# A nanobody against the ribosomal silencing factor RsfS

The starting design is a 126-residue nanobody that rests all three of its CDR loops on RsfS, a ribosomal silencing factor from Chloroflexota. The structures and effects described here come from a structural model: they are plausible predictions, not measurements.

Target sequence: MRLDTLELAHLLIETILDKKGSNITLLDIREQALFADYFLICEGENERQLLAMAESIRQDAKEKANLVGGPIEGDPSYGWVLIDFGDLIVHLFSPEKRRYYNLEELWGEAHTVLSMQ

Starting binder sequence: EVQLVESGGGLVQPGGSLRLSCAASGRTSRFTQMAWFRQAPGQEREFVAGIHRIIRLTLYADSVRGRFTNSRDNSKNTLYLQMNSLRAEDTAVYYCAARDTKLLDYSFEASEFDYWGQGTLVTVSS

Structure prediction before any mutation:
């Protein structure tokens, strides 16, 4: 059972919401980059939540989409981690680092597929 | 097969300019970080300039800031280094490096790069 990348993104949004993640944005970057098709960006309140969300995202992708993502990159105590699924890169931020890096603004020419609080 | 090929090195007088090119070929679409390093005789490789595509950041070593400009062609995996106001201490073999395996590493440590070119010699001498 293989989901396309948008279906995977929607699946993982549910995982994020189940772990109380917030400020979810899905960006289509296909016109701007070759390294991936989409960024899925979300926010967690603290280091523990960021790690729990990242672990759940990897597990749900494996169990529900039969897709093994890359290892969790980054440092939850720094406030930014990501998981590389190839065409989809999932970014998890603390509130401070979300504002600091502001990937939505930095990639502002990209199409926003979905944005929710 | 991934290949990085540097060009543009040569002999130049102090105060002069050179432009180095690093052409990347093969499976290069996943290169999110590319950088220039240099190595003078008897020294370790040192970071010169780098680009991180995800955060769209360009970084420079303090010794070259304001004199060197790093840039990249959006339609190609080609990294350029424009070197102005060259000094004798800029004499070195310049290497292009790239990675595709860690997307969030902000350090430009040579040990973290997976692909390397053969280098191009820049000699600054009167």
């Amino acid at each position: 059972m293989r989901l396309d990348t948008l279906e995977l993104a929607h699946l993982l949004i549910e995982t994020i919401l189940d772990k109380k993640g917030s400020n979810i944005t899905l960006l289509d970057i296909r016109e701007q980059a070759l390294f991936a098709d989409y960024f899925l960006i979300c926010e967690g309140e603290n280091e523990r939540q960021l790690l729990a969300m990242a672990e759940s995202i990897r597990q749900d992708a494996k169990e529900k989409a039969n897709l093994v993502g890359g290892p969790i990159e980054g440092d939850p105590s720094y406030g930014w981690v990501l998981i590389d699924f190839g065409d989809l890169i999932v970014h998890l931020f603390s509130p401070e680092k979300r504002r600091y890096y502001n990937l939505e603004e930095l990639w502002g020419e990209a199409h926003t597929v979905l944005s929710m609080q | 097969e991934v290949q990085l090929v540097e060009s543009g090195g040569g002999l130049v007088q102090p105060g002069g300019s050179l432009r180095l090119s690093c052409a990347a070929s093969g499976r290069t679409s996943r290169f999110t970080q590319m950088a220039w390093f240099r190595q003078a005789p008897g020294q370790e490789r040192e970071f010169v300039a780098g680009i991180h595509r995800i955060i769209r950041l360009t970084l420079y070593a303090d010794s070259v800031r304001g004199r060197f400009t790093n840039s990249r062609d959006n339609s190609k995996n080609t990294l350029y280094l424009q070197m102005n106001s060259l000094r004798a201490e800029d004499t070195a073999v310049y290497y292009c490096a790239a990675r595709d395996t860690k997307l969030l590493d902000y350090s430009f440590e040579a040990s973290e790069f997976d692909y390397w070119g053969q280098g191009t010699l820049v000699t600054v001498s009167s």

Residues are numbered sequentially along each chain, not by an antibody scheme. In CDR1, Arg30 forms a salt bridge with target Asp84 and hydrogen-bonds to the backbone of target Phe35 and Gly86. In CDR2, Ile54 lies against target Phe35, Ile55 against target Trp80 and Tyr101, and Arg56 reaches target Glu109. CDR3 lays Leu103, Leu104 and Tyr106 across a largely hydrophobic strand surface that includes target Trp80 and Leu82.

Each candidate mutates the incumbent, the best design so far, and is compared with it.

## CDR2 and CDR3 on the target's strands and helical edge

Combining Arg56Lys, Lys102Arg and Leu103Glu likely makes a looser binder than the starting design. No reliable pose emerges. Binder Arg56 normally pairs with target Glu109 and hydrogen-bonds to the backbone of target Leu106, an arrangement lysine may not reproduce. Glu103 would put a negative charge among target Leu82, Ile89 and the acidic Asp84. Either could explain the decline.

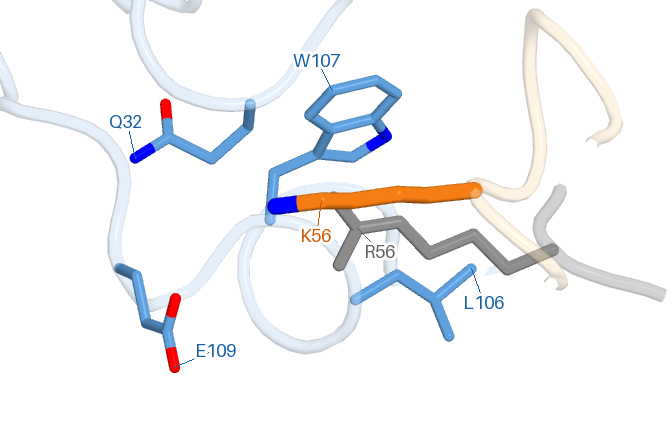
Arg56Lys beside target Leu106, Trp107 and Glu109, with the old side chain gray, the new one orange and target residues blue. Only one of the repeated predictions is pictured each time, with dashes for its possible hydrogen bonds; only those that persist from model to model count as bonds in the text.

There is reason to expect that Arg99Lys, Leu103Phe and Tyr106Phe together make binding stronger. Binder Phe103 keeps the backbone hydrogen bond to target Glu73, still covers Leu82, Asp84 and Ile89, and now reaches Phe35. Binder Phe106 retains target Trp80 but leaves Tyr78 and Tyr101, while position 99 has no steady contact with either side chain. This candidate does not separate their contributions, and all three mutations enter the incumbent.

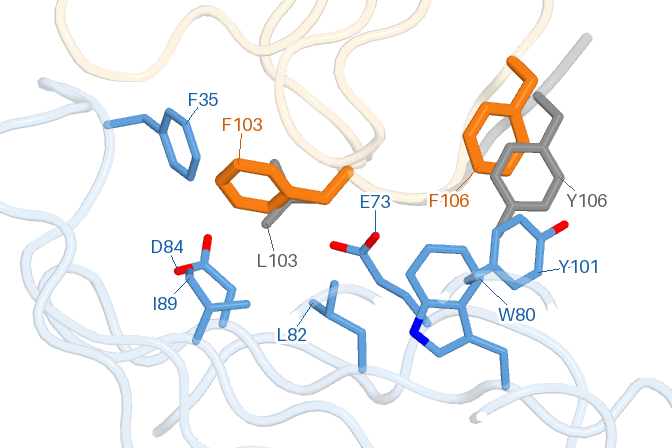
Leu103Phe and Tyr106Phe among target Phe35, Glu73, Trp80, Leu82, Ile89 and Tyr101.

The bottom line on Leu57Ile, Thr58Pro and Thr101Ser is much poorer predicted binding. The candidate has no dependable pose, although binder Leu57 and Thr58 made no steady contact and Thr101 only grazed target Glu73. Lost contacts explain little here; a change in loop shape is possible.

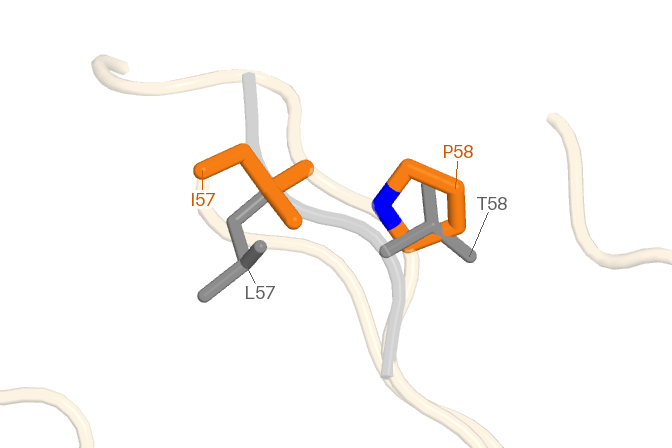
Leu57Ile and Thr58Pro laid onto the earlier design's pose, with no target residue close enough to draw.

The binder is altered by Phe31Asp, Ile54Phe and Ile55Val, and its predicted grip loosens greatly. Its placement becomes uncertain. Binder Ile54 was nestled against target Phe35, Trp80 and His91, where a ring may not fit, and valine at 55 would offer less surface to target Trp80 and Tyr101. Asp31 adds a charge at a position that had no steady contact. The effects cannot be separated.

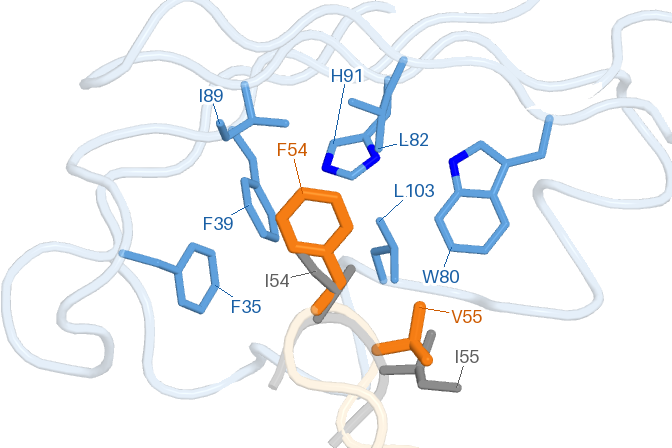
Ile54Phe and Ile55Val near target Phe35, Phe39, Trp80, Leu82 and His91.

If the reversion Phe103Leu is tested, it should come out about level with the incumbent. Leucine gives up target Phe35 but keeps Leu82, Asp84, Ile89 and the backbone hydrogen bond to Glu73. Either hydrophobic side chain appears to serve, which suggests that the earlier gain owes more to Arg99Lys, Tyr106Phe or both. The incumbent keeps Phe103.

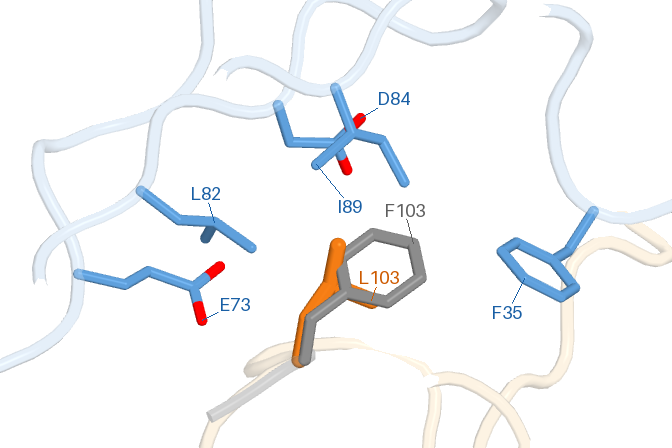
Phe103Leu against target Phe35, Glu73, Leu82, Asp84 and Ile89.

## CDR1 at the Phe35 loop

Relative to the incumbent, Ser29Arg is predicted to give a roughly equivalent binder. Serine touched target Leu34 and shared a backbone hydrogen bond with Phe35. Arginine instead forms a salt bridge with target Asp87, and both packs against and hydrogen-bonds to Phe35 and Gly86. Meanwhile, binder Arg30 stops packing against Gly86, so the two arginines may be competing for one site. Ser29 stays.

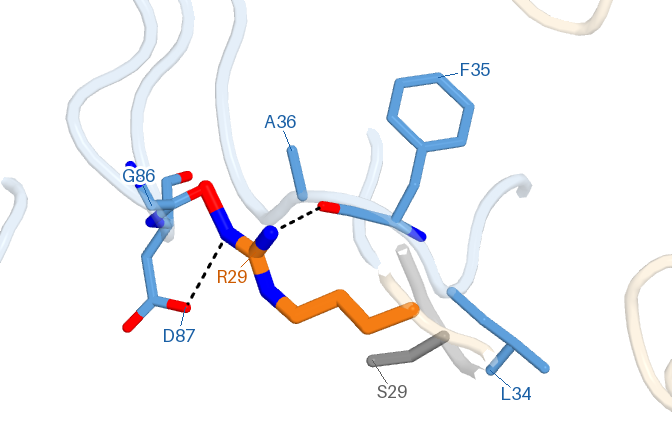
Ser29Arg beside target Leu34, Phe35, Gly86 and Asp87.

## The hydrophobic strands and their polar rim

Leu104Val likely makes the binder far looser than the incumbent. Binder Leu104 packs against target Trp80, Val81 and Leu82 while its backbone hydrogen-bonds to Glu73; with valine, no convincing pose remains. Valine is shorter and branches next to the backbone, so it probably cannot fill the same space.

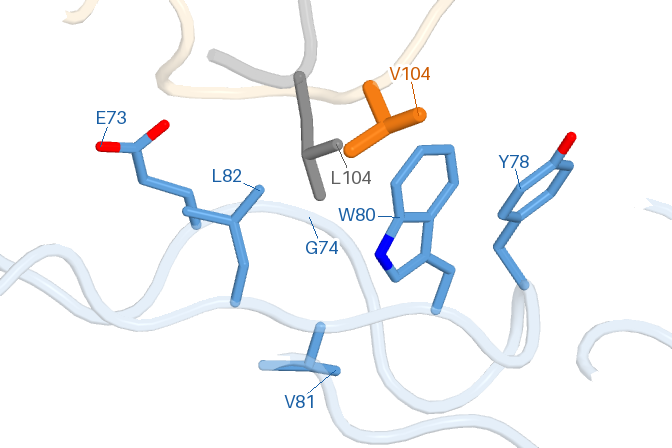
Leu104Val near target Glu73, Trp80, Val81 and Leu82.

There is reason to expect that Lys102Arg, Phe103Ser and Ser107Pro make binding much weaker. The model finds no settled pose. Small, polar serine at 103 would uncover target Phe35, Leu82 and Ile89. Binder Lys102 rested on target Glu73, and Ser107 had no steady contact, though proline there could distort CDR3. No one mutation can be blamed.

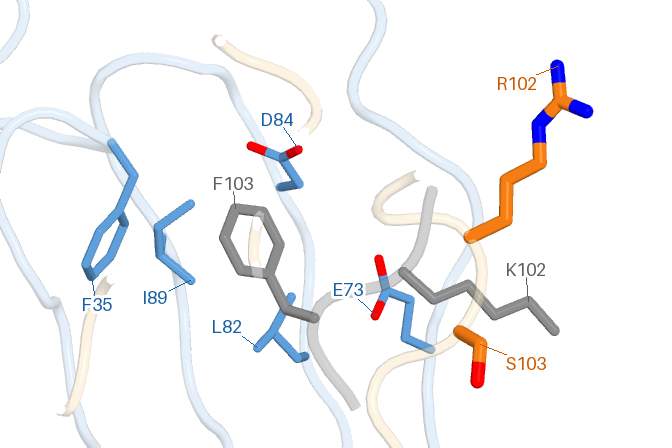
Phe103Ser and Lys102Arg laid onto the earlier design's pose, near target Phe35, Glu73, Leu82 and Ile89.

For Arg56Ser, the bottom line is much poorer predicted binding. This mutation alone leaves the complex without a reliable pose. Arginine lies along target Leu106 and Trp107, hydrogen-bonds to the Leu106 backbone and pairs with target Glu109. Serine has neither the reach nor the charge for this, which suggests that Arg56 anchors this edge of the interface.

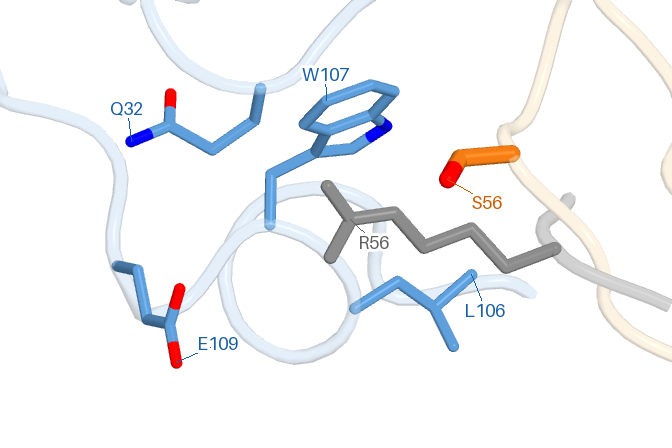
Arg56Ser facing target Leu106, Trp107 and Glu109.

## The margins of the binding loops

With Phe31His, Leu57Ile and Glu109Asp, the binder's grip is predicted to tighten. None of the original residues made steady contact. Now binder His31 hydrogen-bonds to target Asp84 and Ile57 packs against target Leu106, while binder Asp109 has no lasting partner. Binder Ile54 also picks up target Leu103. A polar partner for an acid and added hydrophobic cover are both plausible benefits, though neither is isolated. All three mutations are carried forward.

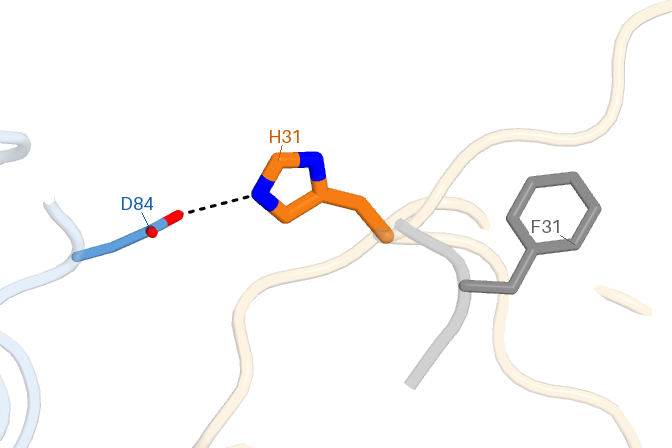
Phe31His next to target Asp84.

If Thr58Pro is tested on its own, it should come out ahead of the incumbent. Neither threonine nor proline touches the target steadily, so contacts do not explain the gain. Proline restricts the backbone and may hold CDR2 in a useful shape. It joins the incumbent. With Leu57Ile also accepted, suspicion for the earlier setback shifts toward Thr101Ser, although the surrounding sequence has since changed.

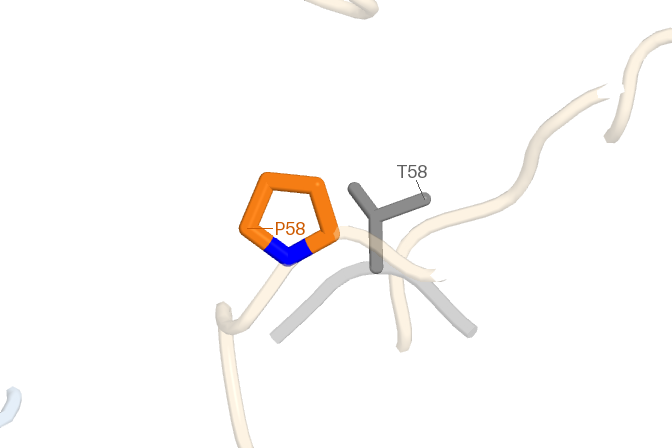
Thr58Pro, with no target residue near enough to be shown.

## Around Glu73, Trp80 and Leu82 of the target

Relative to the incumbent, Arg30Lys, Lys102Asn and Leu104Ile make a much poorer predicted binder. Binder Lys30 preserves the salt bridge and hydrogen bonds of arginine, losing only its packing on target Gly86, and Asn102 still touches target Glu73. Ile104 changes more: it keeps target Leu82 and gains Gly74, but loses Trp80, Val81 and the backbone hydrogen bond to Glu73. That makes it the likeliest cause, in line with the valine result, though it is not tried alone.

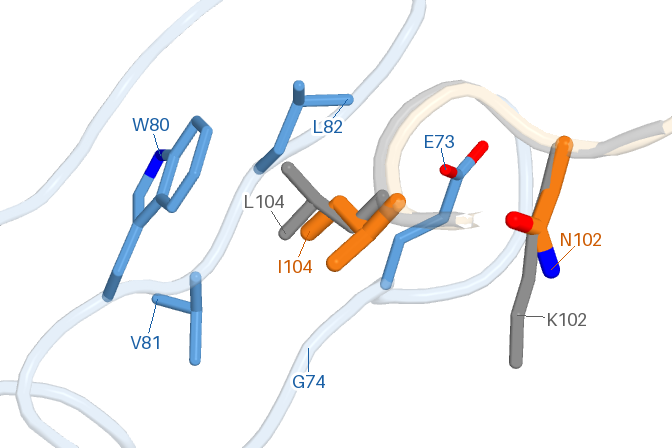
Leu104Ile and Lys102Asn beside target Glu73, Gly74, Trp80, Val81 and Leu82.

Together, Arg56Gly, Ile57Lys and Phe103Pro likely make the binder far looser. No trustworthy pose is found. Glycine removes the salt bridge to target Glu109, and lysine puts a charge where isoleucine met target Leu106. Proline at 103 removes both the ring covering target Leu82 and Ile89 and the backbone NH available for hydrogen bonding. Losing Arg56 might be enough by itself.

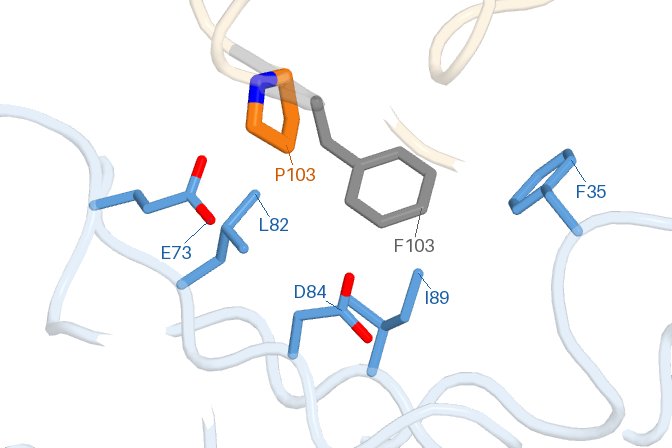
Phe103Pro near target Phe35, Glu73, Leu82, Asp84 and Ile89.

There is reason to expect that Ile55Phe makes binding much weaker. Phenylalanine meets the same target residues as isoleucine, Trp80 and Tyr101, so the contacts do not account for the loss. The rigid ring may fit awkwardly between these aromatic side chains.

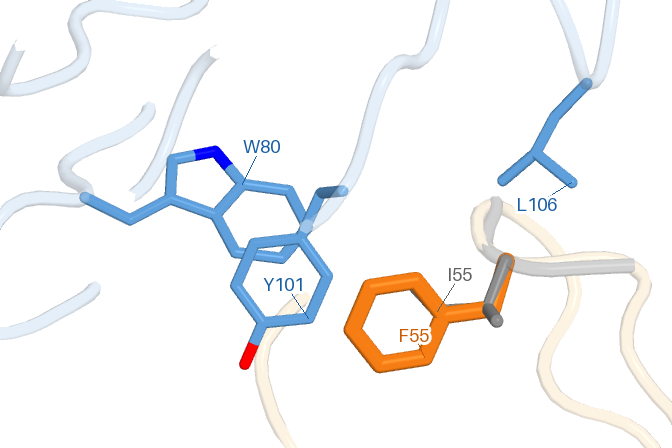
Ile55Phe beside target Trp80, Tyr101 and Leu106.

The bottom line on Leu104Trp is much poorer predicted binding. Tryptophan keeps the backbone hydrogen bond to target Glu73 and still touches Trp80, but trades Val81 and Leu82 for Gly74 and Tyr78. Binder Ile57 also loses target Leu106. The indole seems too large for the recess that leucine fills; with valine and isoleucine also faring badly, shape appears to matter as well as hydrophobicity.

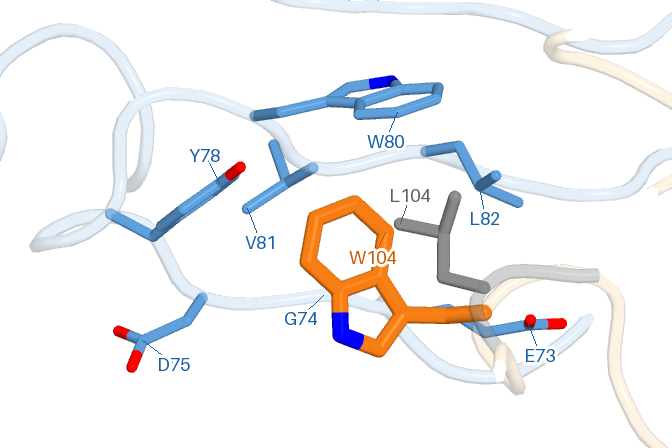
Leu104Trp among target Glu73, Gly74, Tyr78, Trp80, Val81 and Leu82.

When the binder is altered by Lys102Arg alone, its predicted grip stays about as it was. Both long, positively charged side chains lie against target Glu73. This mutation is therefore unlikely to have driven the losses in the earlier combinations that included it. The incumbent retains Lys102.

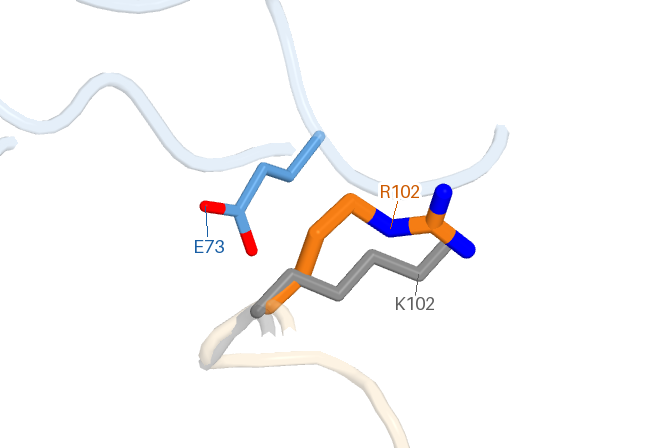
Lys102Arg alongside target Glu73.

If Arg30Trp, Ile54Tyr and Leu104Ala are tested together, the candidate should fall far behind the incumbent. It has no credible pose. Tryptophan cannot replace the salt bridge to target Asp84, tyrosine may crowd the space bounded by target Phe39, Trp80 and His91, and alanine would leave target Val81 and Leu82 uncovered. Each is a plausible cause.

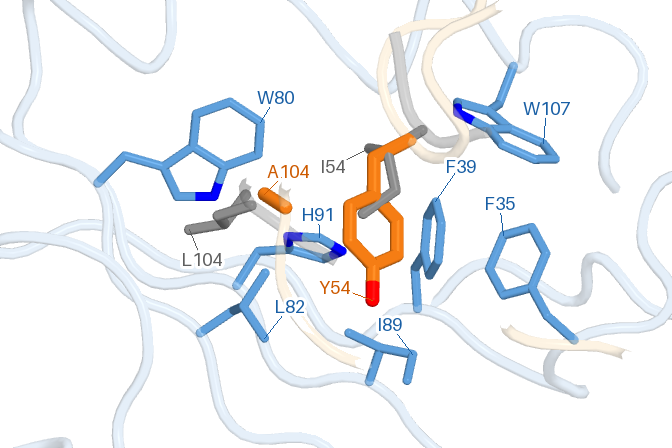
Ile54Tyr and Leu104Ala near target Phe35, Phe39, Trp80, Leu82 and His91.

## What RsfS asks of a binder

The best design carries Phe31His, Leu57Ile, Thr58Pro, Arg99Lys, Leu103Phe, Tyr106Phe and Glu109Asp. It is predicted to bind far better than the starting design, with a confidently modelled interface, although the hydrogen bond from binder His31 is not a steady part of it.

Final binder sequence: EVQLVESGGGLVQPGGSLRLSCAASGRTSRHTQMAWFRQAPGQEREFVAGIHRIIRIPLYADSVRGRFTNSRDNSKNTLYLQMNSLRAEDTAVYYCAAKDTKFLDFSFDASEFDYWGQGTLVTVSS

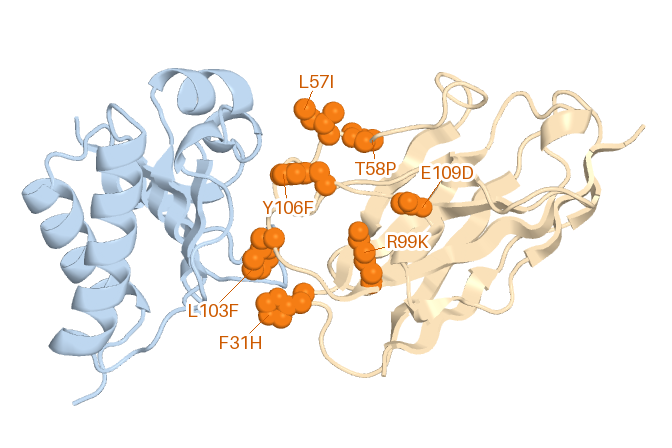
The final complex, with the target pale blue, the binder pale orange and the side chains that differ from the start as orange spheres.

The predictions favor closely fitted hydrophobic side chains over the target's strands. Binder position 104 wants leucine against target Trp80, Val81 and Leu82. Position 103 accepts leucine or phenylalanine, and the backbones of both positions hydrogen-bond to target Glu73. Isoleucine is favored at binder position 55 and, on evidence from combined mutations only, at 54. Binder Phe106 and Ile57 extend the cover to target Trp80 and Leu106, respectively, and Pro58 helps without steady contact.

At the acidic rim, the predictions favor arginine at binder position 56 for target Glu109. They also support keeping binder Arg30 for target Asp84, though it is never varied alone. Lysine and arginine serve equally at 102, and an extra salt bridge from 29 brings no clear benefit.

The changes to avoid are shortening Arg56, placing an aromatic ring at 55, and putting a smaller, bulkier or β-branched residue at 104. Aromatic residues at 54, and polar residues or proline at 103, also look unfavorable, though each appears only in combination.